# Antibody Substitutions at the Helical Surface of a Glutaredoxin

The target is a glutaredoxin from Gammaproteobacteria, a member of a family of small redox proteins; the sequence shown may be one domain of it. The binder is an antibody Fv with a heavy chain (HC) and a light chain (LC). Every structure here, and every stated effect on binding, is computed by a prediction model, not measured in a laboratory.

Target sequence: MSDKVKITMYASEYCSYCMAARMLLKKKGVDYDEVLVTDDPALREEMERRSNRTSVPQIFIADQAIGGFDELYELEESGELDRILNQQQDITSN

Starting design: VH: EVQLQQSGAELVKPGASVKLSCTASGFTSLVISIHWVKQRPEKGLEWIGRIILEFGISKYDPKFQDKATITADTSSNTAYLQLSSLTSEDTAVYYCAGVGTGGMKYWGQGTTLTVSS VL: DIQMTQSPASLSASVGETVTITCRASGNINSLLAWYQQKQGKSPQLLVYNANTLADGVPSRFSGSGSGTQYSLKINSLQPEDFGSYYCQHYKITPLTFGGGTKLEIK

Modelled complex:
């Protein structure tokens, strides 16, 4: 493991789906950058532009839009999240 | 040992509601989802929806969104499937299922619901 | 929503024969596909996941294959206990739809 995969999550402090996403990412043992959009129109606009969505959370892995908590959980439950995390790490090793 | 134990058979009248249960035990994962599956003899298996027990977050096939309500009691690791405005089309066996490393590895024994006038 | 088209709907075969059941997805499911066996009066049982990985305890006479939108379950040297119903299911994105099923009967 030479480099960490870049993970970004747009969120708010008290959103229940955001809390669930934080717990899932911590369980996976991955680091992520959290961008709090609470009362920040510029950051909310950034999130909406990048994700084409208006709700929190919005998760990005290696700048690829994953979606919100439901999409993150579907990837975890299917096993695809581990493949995505490993493929991004393997790309940097090539 | 992972187990999913479902509630007993139900015989109900059209127009009523029913609440079926599924209790999970033996899971080591902190995040457990319970999926509900309907089986009518002529229609095969239909995915209804799932709930993530720890968070109480549910998701449905749109065709069941007005028929089914999935809830949970995290203290007992129990999921519930409530079916409303019952008709003869709701007569089926209902399974709960849990995901392993991919696919639904764990299945309850099924609950037979009969809607009869 | 992704729909699964499973064929054949029914199949008659003898012990010792080899049979193949197919599923086609209406969109790419990236091998996120399971096969289940259901014996009459029993709950479904997972046979294969991720298109080609056998679940624990499943005999090696079962094999899954395919990618993209086309998938198959092959059963070599049918045994008496293999008769029953078979279903595919994708788990790429909700709803997690099943194929219509295949009833495998003894000839």
């Amino acid at each position: 493991m030479s480099d960490k995969v870049k993970i970004t999550m747009y969120a708010s402090e008290y959103c229940s789906y955001c809390m669930a996403a934080r717990m899932l990412l911590k369980k996976k043992g991955v680091d992520y950058d959290e961008v709090l959009v609470t009362d920040d129109p510029a950051l909310r606009e950034e999130m909406e532009r990048r994700s084409n969505r208006t709700s929190v959370p919005q998760i990005f892995i290696a700048d690829q839009a994953i979606g919100g908590f439901d999409e993150l959980y579907e990837l975890e439950e299917s096993g695809e999240l581990d493949r995505i995390l490993n493929q991004q790490q393997d790309i940097t090793s090539n | 040992e992972v187990q999913l134990q479902q509630s007993g058979a139900e015989l109900v009248k059209p127009g009523a509601s029913v609440k079926l249960s599924c209790t999970a035990s033996g899971f080591t994962s902190l995040v457990i989802s319970i999926h509900w599956v309907k089986q009518r003899p002529e229609k095969g298996l239909e995915w209804i929806g799932r709930i993530i027990l720890e968070f109480g977050i549910s998701k449905y096939d749109p065709k069941f969104q007005d028929k089914a309500t999935i809830t949970a009691d995290t203290s007992s690791n129990t999921a519930y499937l409530q079916l409303s405005s019952l008709t003869s089309e709701d007569t089926a066996v209902y399974y709960c299922a849990g995901v392993g490393t991919g696919g639904m590895k764990y299945w309850g024994q099924g609950t037979t619901l009969t809607v009869s006038s | 929503d992704i729909q699964m088209t499973q064929s054949p709907a029914s199949l008659s075969a003898s012990v010792g024969e080899t049979v193949t059941i197919t599923c086609r997805a209406s969109g790419n499911i990236n091998s996120l596909l399971a096969w289940y066996q259901q014996k009459q009066g029993k709950s479904p049982q997972l046979l294969v996941y991720n298109a080609n990985t056998l679940a624990d305890g499943v005999p090696s006479r079962f094999s899954g294959s395919g990618s993209g939108t086309q998938y198959s379950l092959k059963i070599n040297s049918l045994q008496p206990e293999d008769f029953g119903s078979y279903y595919c299911q994708h788990y790429k994105i909700t709803p997690l739809t099943f194929g219509g099923g295949t009833k495998l009967e003894i000839k």

Residues are numbered sequentially along each chain shown, so the numbers do not follow an antibody numbering scheme.

The starting design sits on helical residues of the target, where a greasy, aromatic patch lies beside a row of acidic side chains. HC supplies most of the contacts. In CDR-H2, HC I52, F55 and I57 cover the patch formed by target Y17, A20, M23, F69 and Y73, while HC R50 and K59 form salt bridges with target D70 and E74. In CDR-H1, HC V31 packs against target Y73, S33 hydrogen-bonds to target Y73 and E77, H35 hydrogen-bonds to target E77, and S29 reaches target K27. HC V99, in CDR-H3, leans on target E77. LC covers the far edge: N30 hydrogen-bonds to target E80, L32 and Y91 pack against target S78, and T94 hydrogen-bonds to target E74.

Each step below applies one or more substitutions to the best design so far, which changes only when a step improves on it.

## 1. LC I93R

The substitution I93R, in CDR-L3 of LC, improves the modelled interface, and the new sequence becomes the best design so far. Position 93 itself explains little, since isoleucine and arginine both make only slight contact with target E74. The changes lie nearby: the backbone of LC T94 gains a hydrogen bond to target E74, while HC K59 loses its salt bridge with that same residue. Arginine's positive charge could suit an acidic neighbourhood, but these contacts do not establish that as the cause.

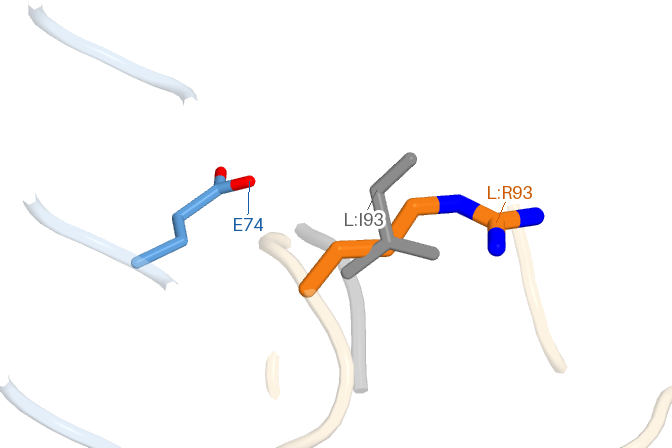
Close-up of LC I93R with target residue E74; the old side chain is gray, the new one orange and the target blue. Only one of the repeated predictions is pictured each time, with dashes for its possible hydrogen bonds; the text follows the consensus of the predictions, so the two can differ.

## 2. HC I52V + HC I57V + LC Y91L

This step joins two CDR-H2 substitutions, I52V and I57V, to Y91L in CDR-L3. The modelled interface deteriorates, so the best design so far is kept. HC I52 packs against target F69 and Y73, but V52 holds only Y73. HC V57 still packs against target Y17 and F69, as isoleucine does. On LC, Y91 rests on target S78, and leucine scarcely reaches it. Smaller side chains probably fill the contact less well, though the step cannot say which of the three matters most.

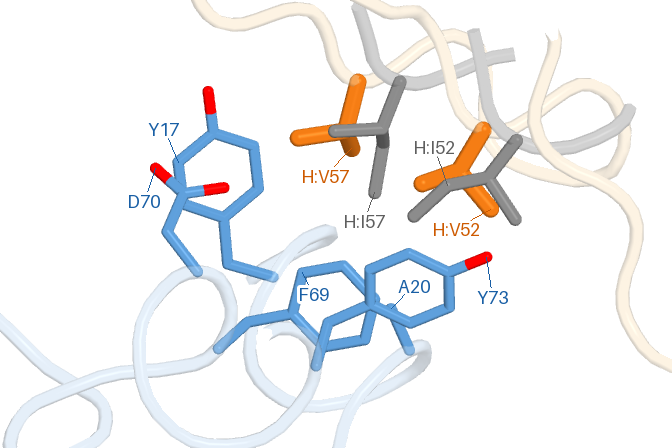
Close-up of HC I57V and I52V with target residues Y17, A20, F69, D70 and Y73.

## 3. HC I52M

With I52M alone in CDR-H2, the modelled interface deteriorates sharply, and the substitution is not carried forward. HC I52 lies against target F69 and Y73 in the best design so far. With methionine there, the model no longer settles on a confident arrangement of the complex, so no new contacts can be read. Methionine is also hydrophobic, so greasiness alone seems not to be enough; its longer, more flexible chain may fit this spot poorly.

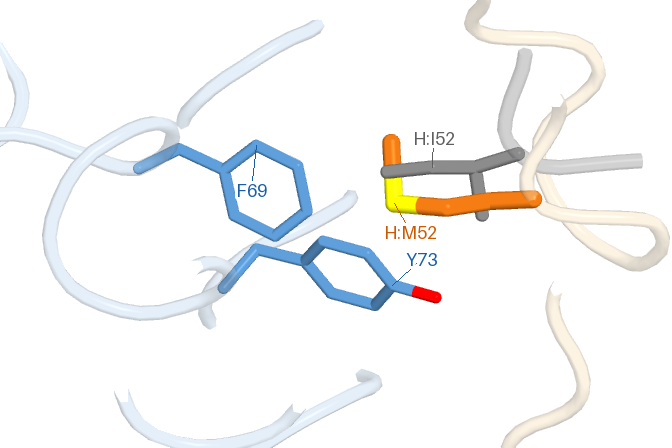
Close-up of HC I52M with target residues F69 and Y73.

## 4. HC H35R

H35R changes a CDR-H1 residue of HC, and a sharp deterioration of the modelled interface follows. The best design so far stays in place. Its H35 hydrogen-bonds to target E77. Arginine could in principle pair with that acid, yet the prediction loses confidence in how the two proteins meet. Arginine's greater bulk is a plausible reason, but without a reliable complex it remains an inference.

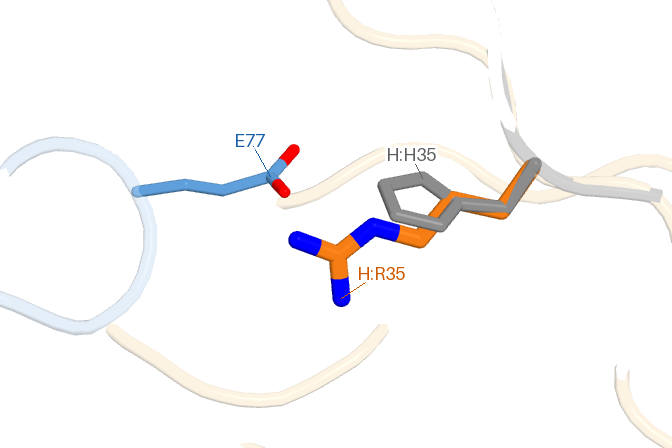
Close-up of HC H35R, the variant laid onto the earlier design's pose, with target residue E77.

## 5. LC L32V

The modelled interface holds steady under L32V, a substitution in CDR-L1 of LC, and the best design so far is unchanged. Valine packs against target S78 and E80 just as leucine does. Elsewhere there is an exchange: LC K92 now packs against target E80 and forms a salt bridge with it, while HC E54 gives up its salt bridge with target K27. One charged pair replacing another may account for the even result.

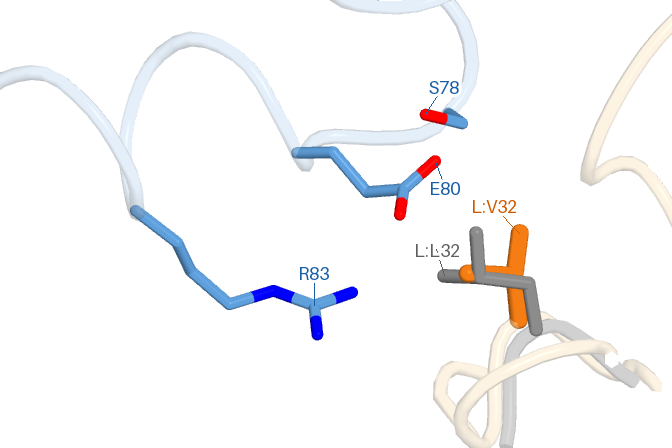
Close-up of LC L32V with target residues S78, E80 and R83.

## 6. HC V31I

V31I, in CDR-H1 of HC, leaves the modelled interface about where it was, and the best design so far does not change. V31 packs against target K27 and Y73. Isoleucine keeps both and, being slightly larger, also reaches target L24. This extra hydrophobic contact brings no clear predicted gain by itself.

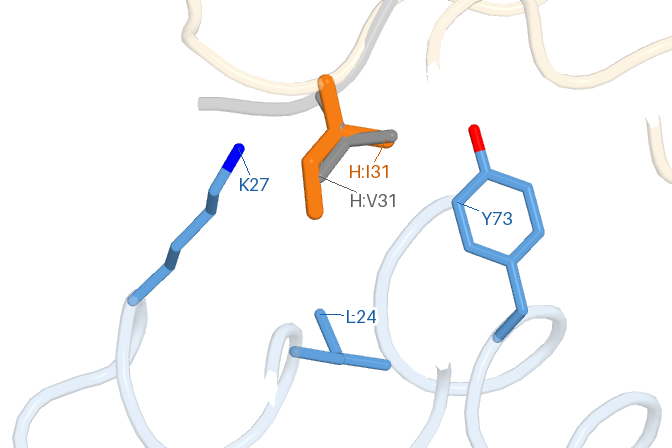
Close-up of HC V31I with target residues L24, K27 and Y73.

## 7. HC S33R

In this step S33R places arginine in CDR-H1 of HC. The modelled interface deteriorates sharply, and the substitution is dropped. S33 is a small polar residue that hydrogen-bonds to target Y73 and E77 and packs against Y73. Once arginine replaces it, the model offers no trustworthy placement of the binder. The likely problem is size, because a long charged side chain takes the place of a very small one in a close contact.

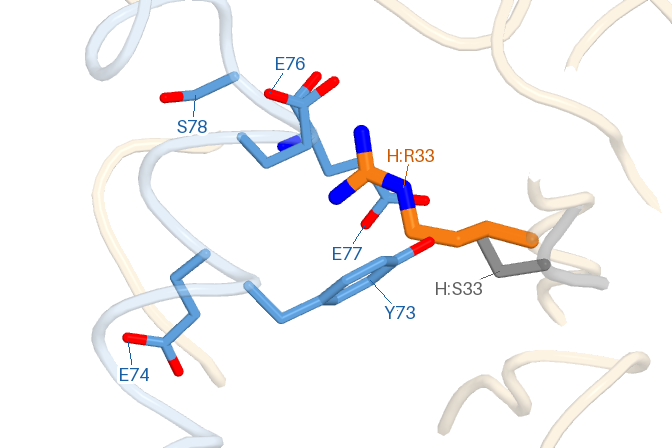
Close-up of HC S33R, the variant laid onto the earlier design's pose, with target residues Y73, E74, E76, E77 and S78.

## 8. HC V31I + LC L32V + LC L96Y

Here V31I in CDR-H1 and L32V in CDR-L1 are combined with L96Y in CDR-L3. The modelled interface improves, and all three substitutions enter the best design so far. HC I31 adds target L24 to its packing, and LC V32 keeps target S78 and E80. LC K92 again gains its salt bridge with target E80, as HC E54 loses the one with target K27. The new element is LC Y96: leucine has no steady contact with the target here, whereas tyrosine hydrogen-bonds to target E77. Since V31I and L32V each hold steady alone, L96Y probably contributes, either directly or in combination, but it is never tested by itself.

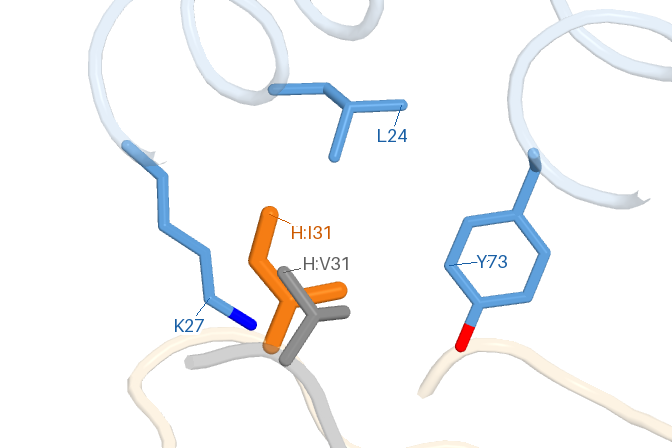
Close-up of HC V31I with target residues L24, K27 and Y73.

## 9. LC R93A

R93A returns to the CDR-L3 position of the first step. The modelled interface is essentially unchanged, and arginine stays in the best design so far. Both arginine and alanine touch target E74 only lightly. The positive charge therefore does not appear to be needed here.

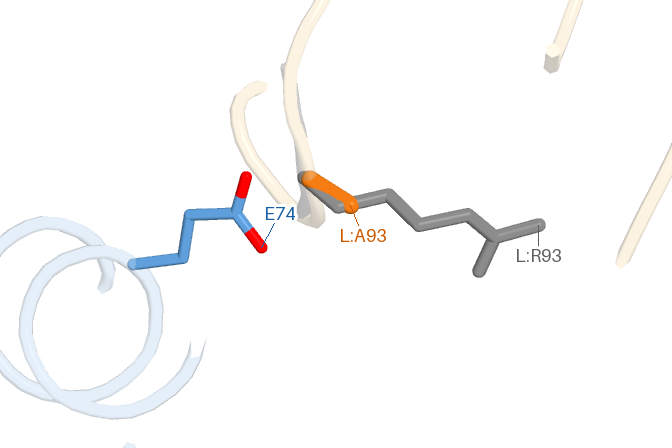
Close-up of LC R93A with target residue E74.

## 10. LC R93Y

R93Y tries an aromatic residue at the same place in LC, and again the modelled interface neither gains nor loses noticeably. The best design so far keeps R93. Tyrosine, like arginine and alanine, only grazes target E74. Three very different side chains perform alike, which suggests that position 93 tolerates variety, while the advantage over the original isoleucine remains unexplained.

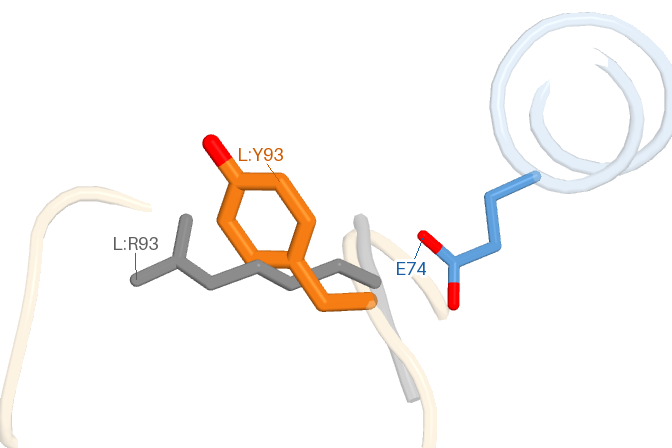
Close-up of LC R93Y with target residue E74.

## 11. HC S33A + HC R50A + HC I57V

Three HC substitutions arrive together: S33A in CDR-H1, with R50A and I57V in CDR-H2. The modelled interface deteriorates sharply, and none is kept. In the best design so far, S33 hydrogen-bonds to target Y73 and E77, R50 lies lightly against target D70, Y73 and E77, and I57 packs on target Y17 and F69. The altered binder has no dependable predicted position, so its contacts cannot be compared. Losing a polar group and a positive charge beside acidic residues may hurt, but the three effects are not separated.

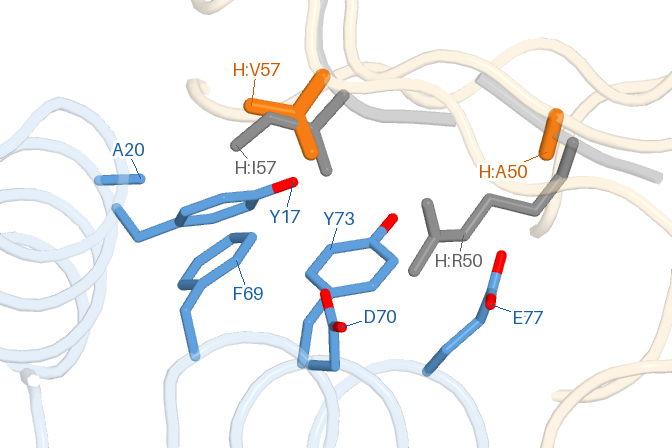
Close-up of HC I57V and R50A with target residues Y17, A20, F69, D70, Y73 and E77.

## 12. LC N50D

N50D gives CDR-L2 of LC a negative charge. The modelled interface stays level, and the best design so far remains as it is. N50 has only slight contact with target S78 and R83, whereas aspartate forms a salt bridge with target R83, as opposite charges would suggest. At the same time, HC I31 loses its packing against target Y73. The gain at the edge may be offset by that loss.

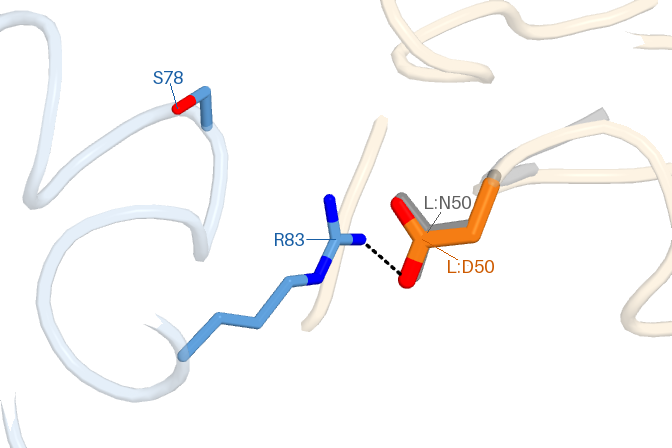
Close-up of LC N50D with target residues S78 and R83.

## 13. HC S33T + HC I34F + LC Y96K

This step pairs two CDR-H1 substitutions, S33T and I34F, with Y96K in CDR-L3. A sharp deterioration of the modelled interface results, and the best design so far stands. HC T33 retains a hydrogen bond to target Y73 but loses the one to E77 and the packing on Y73. HC position 34 has no steady target contact before or after. LC K96 exchanges tyrosine's hydrogen bond to target E77 for a salt bridge, HC R50 also gains a salt bridge with E77, and LC N30 gains a hydrogen bond to target E80, while HC H35 loses its bond to E77. Added charge pairing evidently does not compensate in the prediction; which substitution does the damage is unresolved.

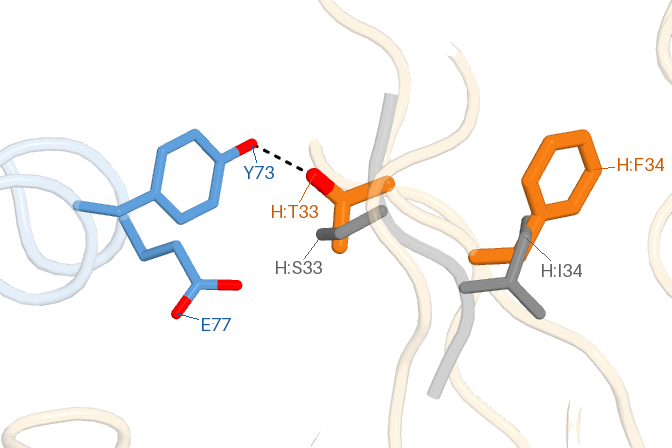
Close-up of HC S33T and I34F with target residues Y73 and E77.

## 14. HC F55S + LC N50T + LC K92S

F55S in CDR-H2 is joined by N50T in CDR-L2 and K92S in CDR-L3. The modelled interface deteriorates sharply, and all three are set aside. HC F55 packs its aromatic ring against target A20, M23 and F69, LC K92 pairs with target E80, and LC N50 makes only light contact. Afterwards no confident complex is predicted. Serine is too small and polar to replace phenylalanine on a hydrophobic patch, a likely but unisolated cause.

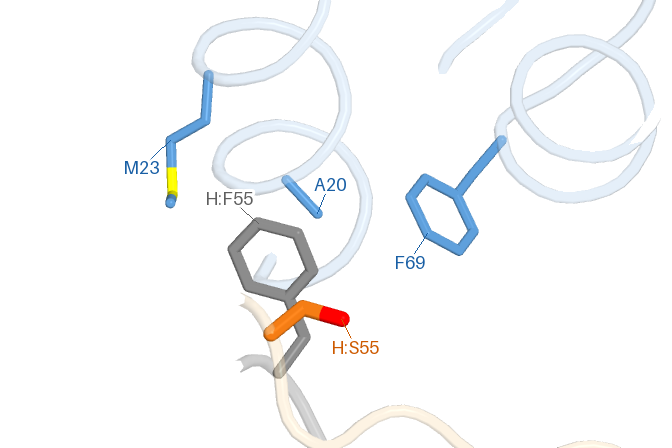
Close-up of HC F55S with target residues A20, M23 and F69.

## 15. HC I52L

I52L exchanges one hydrophobic residue for another of the same size in CDR-H2 of HC. The modelled interface deteriorates, and isoleucine is retained. Leucine still packs against target F69 and Y73, and HC R50 gains a salt bridge with target E77. However, HC S33 loses both its hydrogen bond to target Y73 and its packing there. With size and greasiness matched, the shape of the side chain may be what matters.

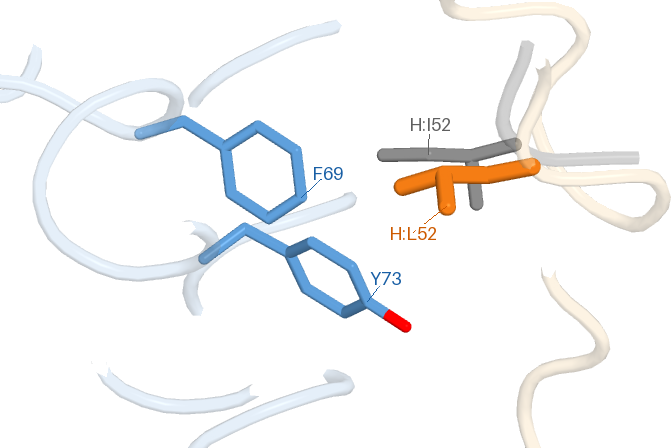
Close-up of HC I52L with target residues F69 and Y73.

## 16. HC I32V + HC R50L + LC Y91R

The substitutions are I32V in CDR-H1, R50L in CDR-H2 and Y91R in CDR-L3. Together they sharply worsen the modelled interface, and the best design so far is kept. HC V32 loses isoleucine's faint contact with target Y73. HC L50 still brushes target Y73 and E77 but no longer D70. LC R91 leaves target S78 to pack against E77 and form a salt bridge with it, while HC I31 and S33 both lose their packing on target Y73. The new charged pair apparently cannot make up for the losses, though no single substitution can be blamed.

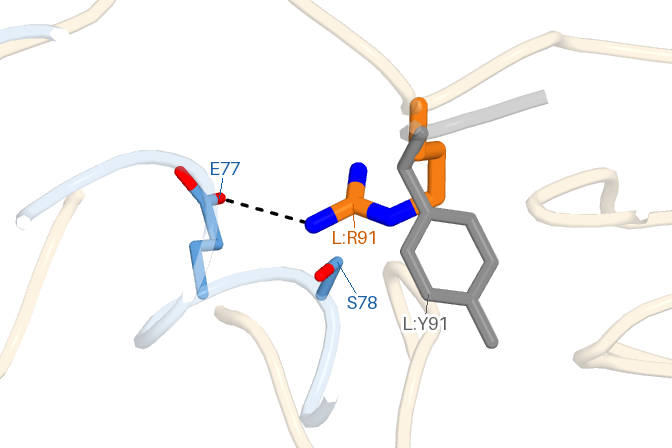
Close-up of LC Y91R with target residues E77 and S78.

## 17. HC I31V

I31V restores the original valine in CDR-H1 of HC. The modelled interface shows no real change, so isoleucine remains in the best design so far. Valine keeps its packing on target Y73 but gives up L24 and K27, and HC E54 regains its salt bridge with target K27. The smaller hydrophobic contact and the recovered charged pair may balance out.

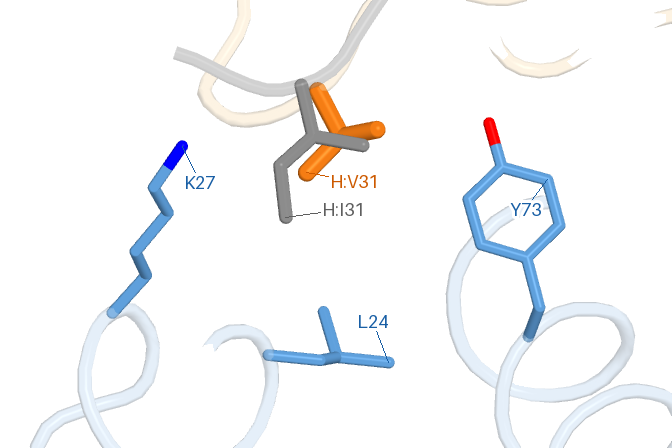
Close-up of HC I31V with target residues L24, K27 and Y73.

## 18. HC I32E

I32E puts an acidic residue in CDR-H1 of HC. The modelled interface improves, and the substitution joins the best design so far. I32 has slight contact with target Y73; glutamate touches Y73 and K27, also slightly. Around it, HC S29 now packs against target K27, and I31 extends onto target A20 and F69, while LC V32 loses its packing on target E80. A negative charge near the target's lysine is a reasonable explanation, although no salt bridge between them is predicted.

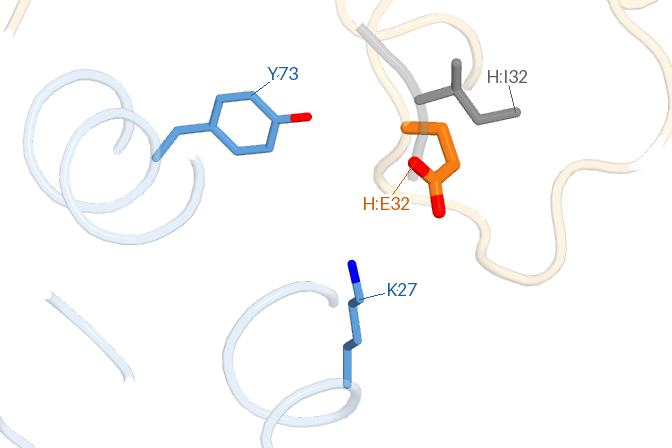
Close-up of HC I32E with target residues K27 and Y73.

## Final design

The overall best is the design from step 18. It carries V31I and I32E in HC, with L32V, I93R and L96Y in LC, and its modelled interface is far better than that of the start.

Final design: VH: EVQLQQSGAELVKPGASVKLSCTASGFTSLIESIHWVKQRPEKGLEWIGRIILEFGISKYDPKFQDKATITADTSSNTAYLQLSSLTSEDTAVYYCAGVGTGGMKYWGQGTTLTVSS VL: DIQMTQSPASLSASVGETVTITCRASGNINSVLAWYQQKQGKSPQLLVYNANTLADGVPSRFSGSGSGTQYSLKINSLQPEDFGSYYCQHYKRTPYTFGGGTKLEIK

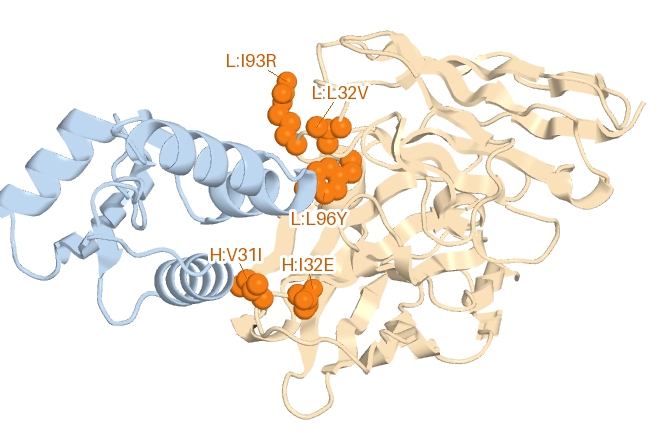
The whole final complex, with the target pale blue, the binder pale orange and the side chains that differ from the start shown as orange spheres.

## What this target wants from a binder

The predictions favor a hydrophobic centre with polar and charged contacts around it. At HC 52, isoleucine is the clearest preference: methionine and leucine each do worse alone, and valine does worse in company. An aromatic residue at HC 55 and a branched hydrophobic one at HC 57 suit the patch around target F69, but both positions are tested only within combinations.

HC 33 favors small, polar serine and HC 35 favors histidine, both bonding to target E77; arginine is best avoided at either. Near target D70, keeping the positive charge of HC R50 looks prudent, since both combinations that remove it fail badly. HC 31 accepts valine or isoleucine, and glutamate at HC 32, close to target K27, is favored.

On LC, tyrosine at 96 appears helpful and tyrosine at 91 worth keeping, though neither is isolated. Position 32 accepts leucine or valine, position 50 accepts asparagine or aspartate, and position 93 takes arginine, alanine or tyrosine equally well.

A final caution concerns charge. New salt bridges with target E77 or R83 appear in several steps without any predicted improvement. The predictions favor protecting the central packing and the small polar contacts first, and adding charged pairs only where they leave these undisturbed.